The target is an ECF-subfamily RNA polymerase sigma-70 factor from Sphingomonadaceae, or possibly one domain of it. The site is a largely helical surface, engaged here by a 64-residue, three-helix minibinder.

Target sequence: MSNPDSKPLEPEPHDSQSQRTIDAAYRQWWKSLVNSVGRQFGAGPPDPEEAVQAAFEKFSKLAKPEDVADPQSYLYVSARNYVLDQRRRTAVRNSALDIVELMEEGDAPANYDTERVYIGREHLAIVATTLDAMDERRREVMTMHVIDGLPYAEISRRMGVSETRVRQLMASALSLCTIAINAVNESDTE

Starting binder: MTDEEFEELEKKVIKKFKKMSPEDQEIVILIAQAFPSENAKGITLESLLRIVDAFEEAEKEAEQ

Computed backbone of the complex, before any changes:
């Protein structure tokens, strides 16, 4: 190593020049990128600021950020890809609709027709009505198990019925939805 | 939950969902969309798995 008093620059200038490039890009484009992401994707989630911050972190990890021909476009595309990736993960976590979209991007099942999802507005109203109209015990079992995550043993204790009865109530609730949809499908084919 | 745990749960749900009939797949999706959610973001992947598992159990009982 060279003498400490001479403070030699590293052979690869990416530390000093790269840092100046990153700092200048941040000062110049941070606000416009946040505004552009916000206009395209809304306030979140993820927040536009989060997406742009992730883009700058990726930019700062390049060996030579100064060699990127169009840093503004690089940063925007990186932020956009961050938003799309986060929404894909969140959608699978929070909405059944997005499991269909994931299957379309990868391995759609051979027997699944994605057009049925788009035709389902009338069917959605039928199922929502069925869920709302079913008796309180069936609805309660579905809510406790599906939303609250309670095992059937705990539901049994809370409702004062056997586990077998809890399972019958759940199966019956599902069957009511199936019957309601099947009735509409048979009516439509006439 | 870690990213690895999420990916494993996702694979499990997709695998089970792919085995279902097209009719049951539609009903699972419709229940998940129609079911009330307090946070307005829809149901979770864990909740979707619980619906799918309930269909599996009901189908096994019907095949006696």
């Amino acid at each position: 190593m060279s003498n400490p008093d001479s403070k030699p620059l590293e052979p690869e200038p990416h530390d000093s020049q790269s840092q100046r490039t990153i700092d200048a890009a941040y000062r110049q484009w941070w606000k416009s990128l946040v505004n552009s992401v916000g206009r395209q994707f809304g306030a979140g989630p993820p927040d536009p600021e989060e997406a742009v911050q992730a883009a700058f972190e990726k930019f700062s990890k390049l060996a030579k950020p100064e060699d990127v021909a169009d840093p503004q476009s690089y940063l925007y595309v990186s932020a956009r890809n961050y938003v799309l990736d986060q929404r894909r993960r969140t959608a699978v976590r929070n909405s059944a609709l997005d499991i269909v979209e994931l299957m379309e991007e990868g391995d759609a099942p051979a027997n699944y027709d994605t057009e049925r999802v788009y035709i389902g507005r009338e069917h959605l109203a039928i199922v929502a009505t069925t869920l709302d109209a079913m008796d309180e015990r069936r609805r309660e079992v579905m809510t406790m198990h599906v939303i609250d995550g309670l095992p059937y043993a705990e539901i049994s204790r809370r409702m004062g019925v056997s586990e077998t009865r809890v399972r019958q109530l759940m199966a019956s609730a599902l069957s009511l939805c199936t019957i309601a949809i099947n009735a509409v499908n048979e009516s439509d084919t006439e | 939950m870690t990213d690895e745990e999420f990916e494993e749960l996702e694979k499990k749900v997709i695998k089970k969902f792919k085995k279902m009939s097209p009719e049951d797949q539609e009903i699972v999706i419709l229940i998940a969309q129609a079911f009330p959610s307090e946070n307005a973001k829809g149901i979770t992947l864990e909740s979707l798995l619980r619906i799918v598992d309930a269909f599996e159990e009901a189908e096994k009982e019907a095949e006696q």

All structures and outcomes are computed, with each mutation's effect inferred from a predicted interface rather than measured. Each round is compared with the reference, the best design so far. Below, residues numbered up to 64 are the binder's, and higher numbers are the target's.

Round 1 combines p.Gln25Tyr and p.Thr44Trp. Gln25, in helix 2, rests against the target's Tyr112, while the loop residue Thr44 grazes Arg93 and Asn94. As long as this pair is included, the binder is predicted to fall far short of the reference. No reliable binding mode emerges. Either aromatic ring may be too bulky for its position.

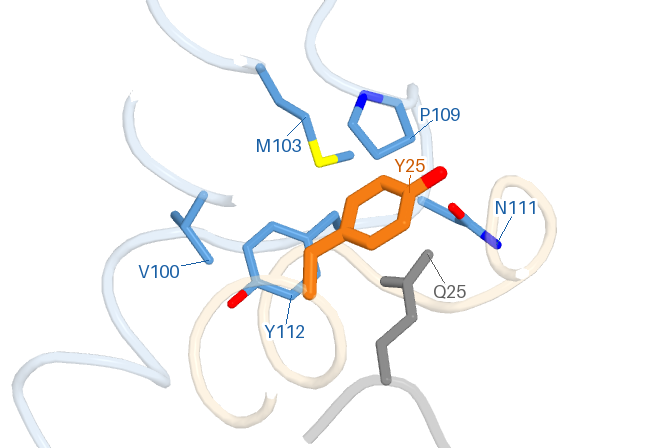
p.Gln25Tyr overlaid on the earlier pose near Val100, Met103, Pro109, Asn111 and Tyr112, with the old side chain gray, the new one orange and target residues blue. The close-ups each come from a single predicted structure, whose polar contacts are dashed; a bond that most other predictions lack is treated as absent in the text.

Round 2 introduces p.Pro22Lys and p.Glu61Met. Pro22, in helix 2, brushes Asn111, and Glu61, in helix 3, has no stable partner. Predicted binding goes up, and both mutations enter the reference. Lys22 makes no lasting contact, but Met61 lies against Arg167, Gln168 and Ala171, and Asp3 gains a salt bridge to Arg89. Methionine plausibly extends the nonpolar face of helix 3, although its contribution is not isolated.

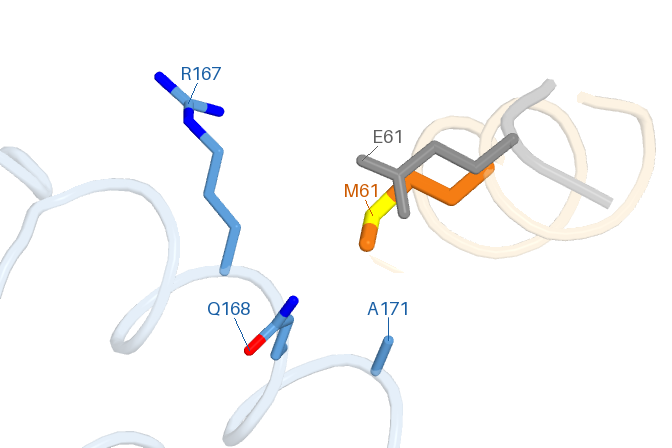
p.Glu61Met with Arg167, Gln168 and Ala171.

Round 3 tests p.Lys18Arg and p.Glu26Arg. In the reference, Lys18 of helix 1 just reaches Glu104, and Glu26 of helix 2 hydrogen-bonds to His123. The variant's modelled interaction loses strength against the reference. Arg18 skims Met103, Arg26 lies against Val117, and the contacts of Phe6 and Glu10 with Arg88 disappear. Giving up the carboxylate that pairs with His123 is a possible cause.

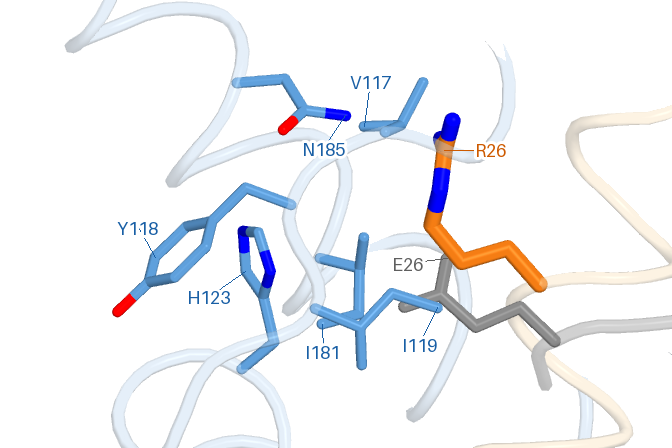
p.Glu26Arg with Val117, Tyr118, Ile119, His123, Ile181 and Asn185.

Round 4 pairs p.Phe35Tyr with p.Glu57Tyr. The loop residue Phe35 sits among Leu131, Met142, Thr143 and Ile147, and Glu57 of helix 3 forms a salt bridge with Arg167. With these mutations, the binder is expected to underperform the reference. Tyr35 trades Thr143 for Val146, and Tyr57 touches Arg167 without a charge pair. Ala34 loses Val127, and Met61 loses Gln168 and Ala171. The missing salt bridge, or a hydroxyl in a mostly nonpolar pocket, may be responsible.

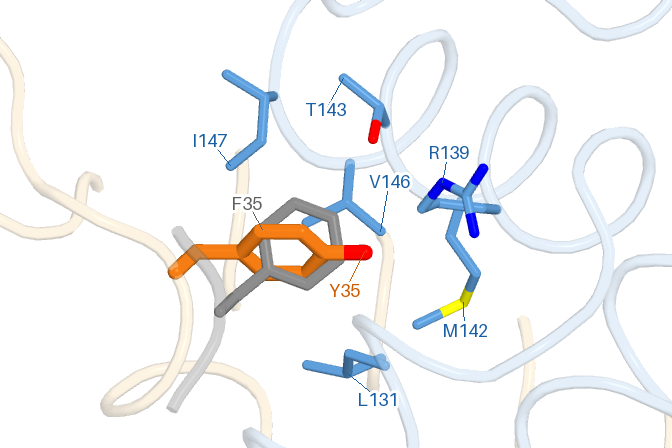
p.Phe35Tyr with Leu131, Arg139, Met142, Thr143, Val146 and Ile147.

Round 5 makes p.Glu10Asp and p.Ala54Met. Glu10, in helix 1, is salt-bridged to Arg88, and Ala54, in helix 3, lies against Met170. Computed binding goes down sharply. Asp10 has no consistent partner, while Met54 reaches Met142, His145, Met170 and Leu174. The binder shifts, losing the Asp3–Arg89 bridge, the packing of Glu57 on Arg167 and that of Met61 on Ala171. Methionine may wedge helix 3 out of place, though the shortened acid could also contribute.

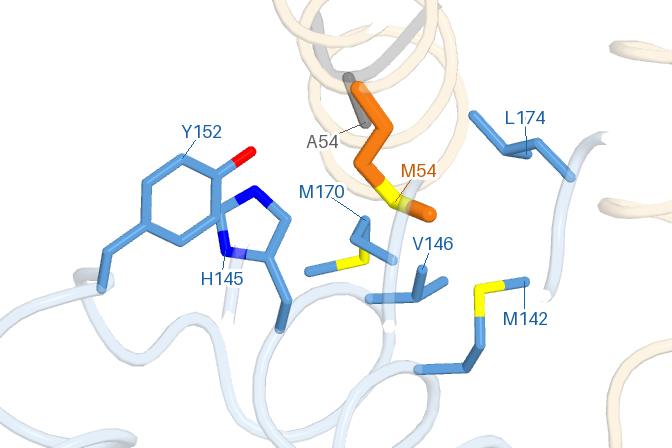
p.Ala54Met with Met142, His145, Val146, Tyr152, Met170 and Leu174.

Round 6 combines p.Phe35Ile and p.Arg50Asp. Phe35 occupies the pocket by Met142 and Ile147. Arg50, in helix 3, contacts His145, Val146 and Gly149 and hydrogen-bonds to the Val146 backbone. The predicted interaction is much weaker than the reference's, and the model cannot place the binder with confidence. Branched isoleucine may fit the pocket poorly, and aspartate cannot donate a side-chain hydrogen bond to a backbone carbonyl.

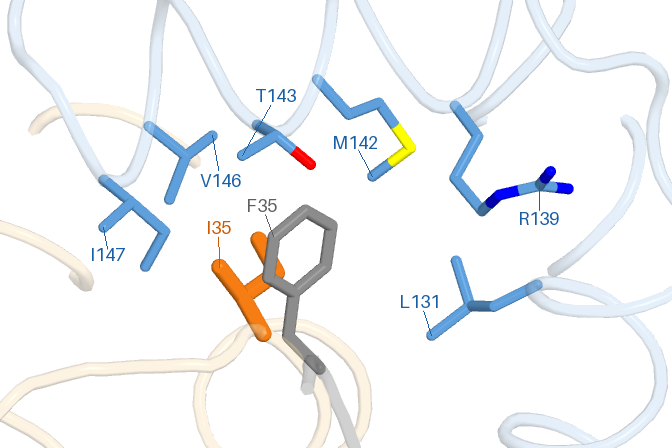
p.Phe35Ile overlaid on the earlier pose, with Leu131, Arg139, Met142, Thr143, Val146 and Ile147.

Round 7 tests p.Arg50Lys and p.Phe55Ser in helix 3, where Arg50 bonds to the Val146 backbone and Phe55 covers Leu174. Carrying both, the binder is predicted to trail the reference by a wide margin. Again no dependable pose is found. Serine removes a large hydrophobic surface, a likely cost, and lysine keeps the charge but may not reproduce arginine's hydrogen-bond geometry.

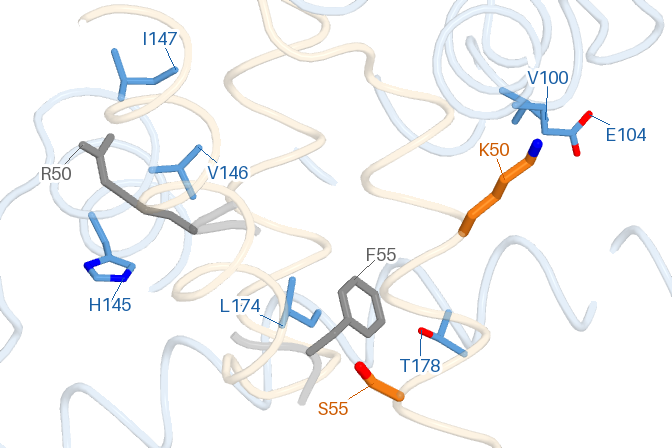
p.Arg50Lys and p.Phe55Ser overlaid on the earlier pose, with Val100, Glu104, His145, Val146, Ile147, Leu174 and Thr178.

Round 8 introduces p.Phe35Met and p.Ser47Met. Phe35 contacts Leu131, Met142, Thr143 and Ile147, while Ser47 of helix 3 touches Val146 and hydrogen-bonds to its backbone. Modelled binding rises, and both mutations are carried forward. Met35 settles against Met142, Val146 and Ile147, and Met47 against Val146. Gln33 now meets Ala96, Arg50 trades its Val146 packing for a hydrogen bond to the His145 backbone, and Asp3 approaches the like-charged Asp85. Flexible, nonpolar side chains probably suit the patch around Val146, but neither mutation can be credited alone.

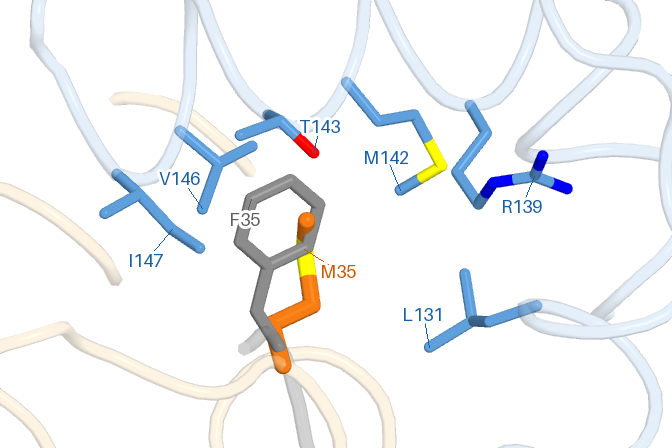
p.Phe35Met with Leu131, Arg139, Met142, Thr143, Val146 and Ile147.

Round 9 pairs p.Phe17Tyr with p.Thr44Ser. Phe17, in helix 1, leans on Met103, and Thr44 lightly touches Val92 and Arg93. The variant's computed interaction keeps about the strength of the reference, which is retained. Tyr17 still meets Met103, while Ser44 has no regular partner. The ring is preserved, and the threonine methyl apparently adds little.

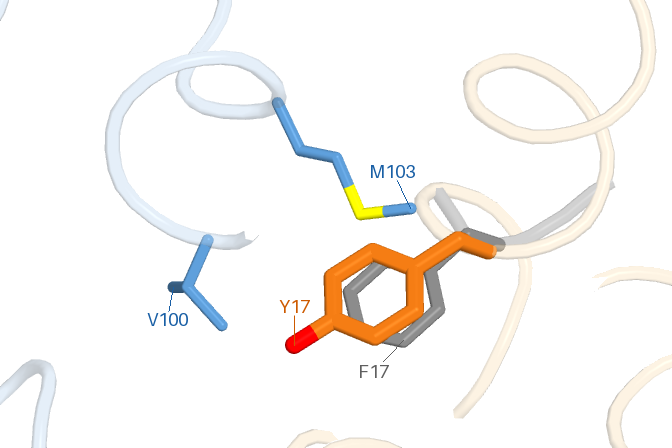
p.Phe17Tyr with Val100 and Met103.

Round 10 makes p.Ile14Lys and p.Ala58Lys. Ile14 of helix 1 contacts Met103, and Ala58 of helix 3 contacts Ala171. As long as these are included, the binder is expected to track the reference closely, so they are not kept. Lys14 reaches Leu102 and Met103, Lys58 reaches Ala171 and Leu174, and Phe6 loses Arg89. Lysine's hydrocarbon stem can probably supply the packing while its charge stays exposed.

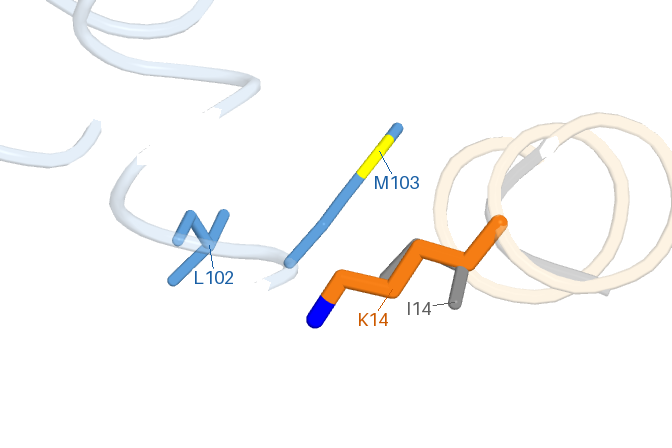
p.Ile14Lys with Leu102 and Met103.

Round 11 tests p.Leu30Ala and p.Ile43Gln. Leu30, in helix 2, nestles among His123, Leu124, Val127 and Ile181. The loop residue Ile43 contacts Ala96 and Ile99 and makes a main-chain hydrogen bond with Arg93. Predicted binding drops steeply. Ala30 retains only His123 and Val127, Gln43 disengages, and the binder moves, breaking the Phe6–Arg89 and Glu10–Arg88 contacts. Stripping hydrophobic packing from two separate patches likely explains the loss, in unknown proportions.

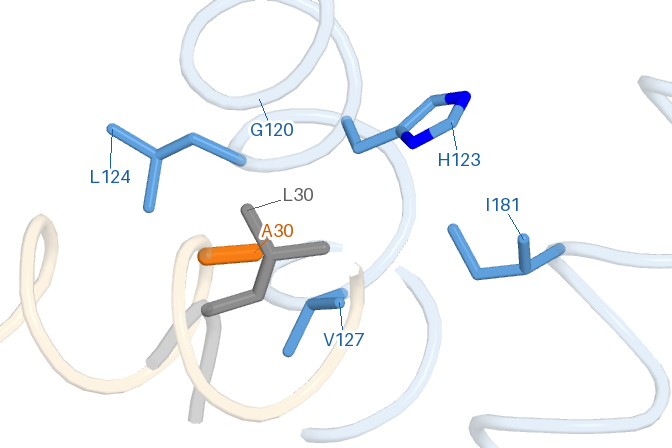
p.Leu30Ala with Gly120, His123, Leu124, Val127 and Ile181.

Round 12 combines p.Thr44Ser and p.Arg50Asn. Thr44 grazes Val92 and Arg93, while Arg50 bonds to the backbone of His145 and Val146 and contacts Gly149. The modelled interaction roughly matches the reference, which stands. Ser44 again lacks a partner, but Asn50 maintains hydrogen bonds to both backbone positions. This suggests that position 50 needs a suitably placed donor more than a positive charge, and adds suspicion to p.Phe55Ser in round 7.

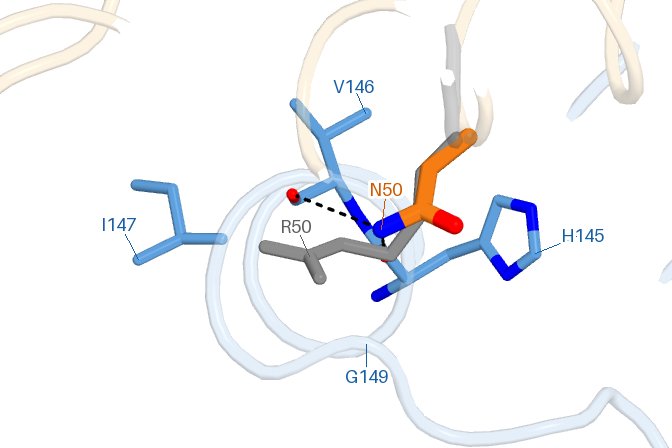
p.Arg50Asn with His145, Val146, Ile147 and Gly149.

Round 13 introduces p.Met47Asn and p.Glu57Gly. Met47 rests on Val146, and Glu57 pairs with Arg167. With both present, the binder is predicted to underperform the reference. Asn47 still touches Val146, Gly57 contacts nothing consistently, and Arg50 exchanges its His145 hydrogen bond for packing on Val146. The lost salt bridge is a likely cost, possibly compounded by glycine's low helix propensity and a more polar residue 47.

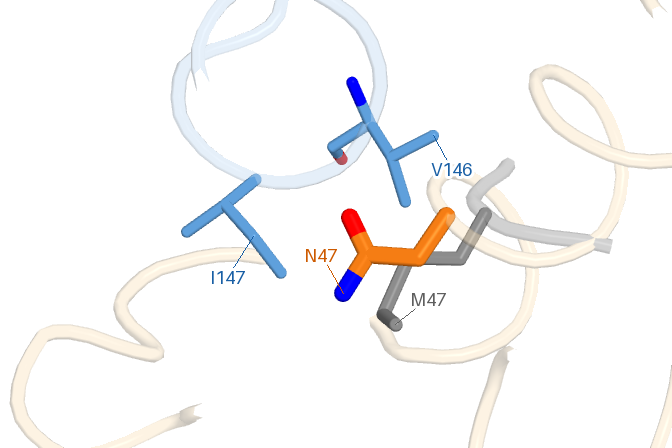
p.Met47Asn with Val146 and Ile147.

Round 14 pairs p.Thr44Ser with p.Glu57Asp, altering the light contact of Thr44 with Val92 and Arg93 and the salt bridge of Glu57 with Arg167. Computed binding stays about level, and the reference is unchanged. Ser44 brushes Val92, and Asp57 preserves the bridge. Charge seems to matter more than length at position 57.

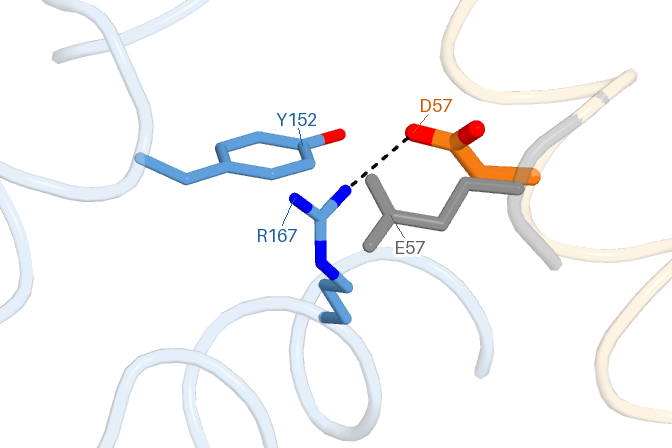
p.Glu57Asp with Tyr152 and Arg167.

Round 15 makes p.Ile27Gln and p.Glu57Ile. Ile27, in helix 2, lies against Thr178 and Ile181, and Glu57 pairs with Arg167. The variant's predicted interaction is weaker than the reference's. Gln27 only skims Cys177, Thr178 and Ile181, and Ile57 contacts Tyr152 and Arg167 without a bridge. Leu30 loses Ile181, and Arg50 its His145 hydrogen bond. Looser helix 2 packing may contribute, and, as in rounds 4 and 13, the decline accompanies removal of the acid at position 57.

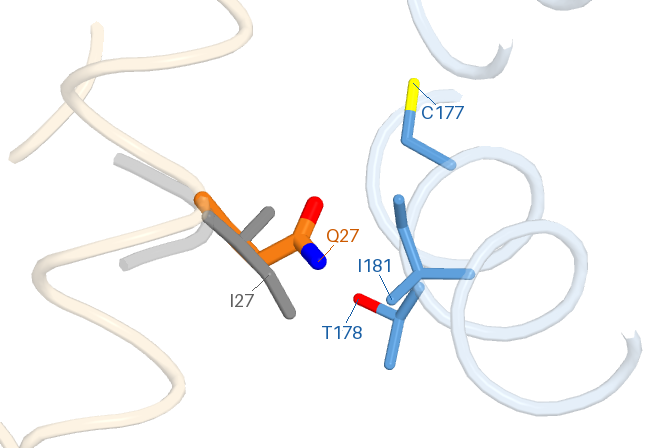
p.Ile27Gln with Cys177, Thr178 and Ile181.

Round 16 tests p.Phe17Tyr and p.Gln33Gly. Phe17 contacts Met103, and Gln33 of helix 2 contacts Ala96. With this pair, the binder is expected to perform much like the reference, which remains in place. Tyr17 keeps Met103, though Ile14 loses it, and Gly33 just reaches Leu124. The Gln33 side chain appears dispensable.

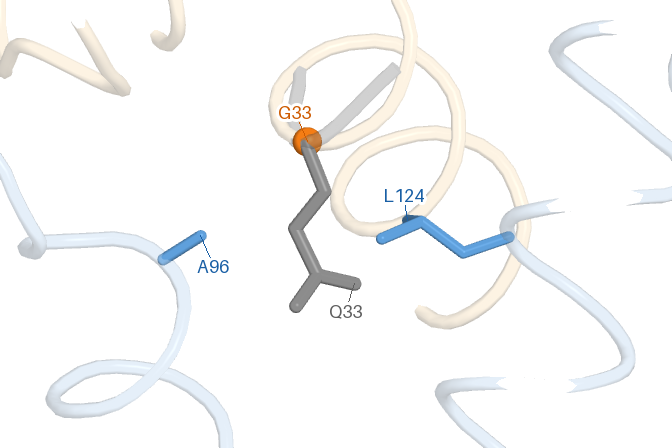
p.Gln33Gly with Ala96 and Leu124.

Round 17 combines p.Phe6His and p.Glu7Arg in helix 1. Phe6 lies against Arg88 and Arg89, and Glu7 is salt-bridged to Arg88. Modelled binding stays about the same, and the mutations are not adopted. The binder shifts, leaving His6 grazing Ser95 and Arg7 unpartnered. Glu10 loses Arg88 and Ile14 loses Met103, while Phe17 gains Ile99. The contacts do not readily explain this tolerance, but the Arg88 bridges seem nonessential.

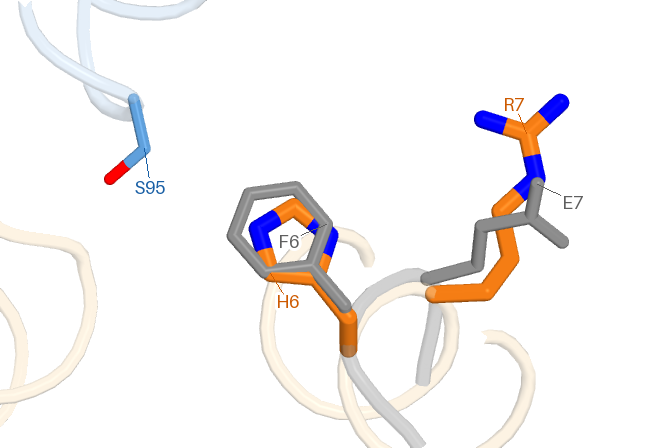
p.Phe6His and p.Glu7Arg near Ser95, with the old binder overlaid on the new pose.

The best design is that of round 8, carrying p.Pro22Lys, p.Phe35Met, p.Ser47Met and p.Glu61Met. It is predicted to bind far better than the starting binder, with a confidently modelled interface.

Final binder: MTDEEFEELEKKVIKKFKKMSKEDQEIVILIAQAMPSENAKGITLEMLLRIVDAFEEAEKMAEQ

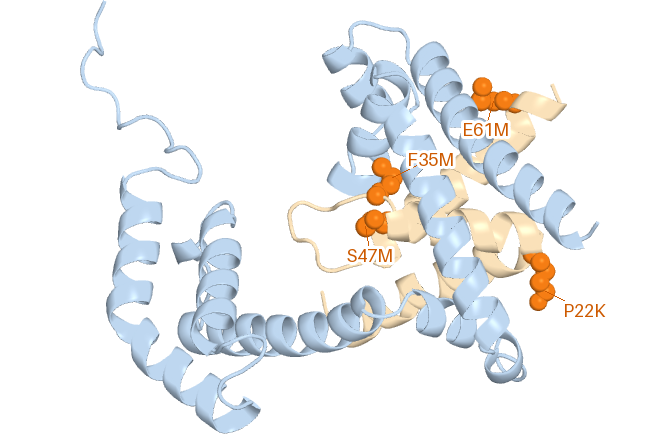
The final complex, with the target pale blue, the binder pale orange and side chains that differ from the start as orange spheres.

The predictions favor a broad hydrophobic interface with a few well-placed polar contacts, although paired mutations leave individual contributions uncertain. Binder positions 27 and 30 favor aliphatic side chains against the target's Leu124, Val127, Thr178 and Ile181, as does position 43 against Ala96 and Ile99. The best design also places methionines at 35 and 47 around Val146 and at 61 beside Arg167 and Gln168, a small residue at 54 against Met170, and phenylalanine at 55 over Leu174. Among polar contacts, the predictions favor glutamate or aspartate at 57 for Arg167, arginine or asparagine at 50 for the His145–Val146 backbone, and probably glutamate at 26 for His123.

Positions 6, 7, 14, 17, 33 and 58 tolerate the substitutions tried, and 44 accepts serine. The computed results argue against shrinking the main hydrophobic residues or making them polar, removing the acid at 57, placing aspartate at 50 or isoleucine at 35, and adding bulk at 25, 44 or 54.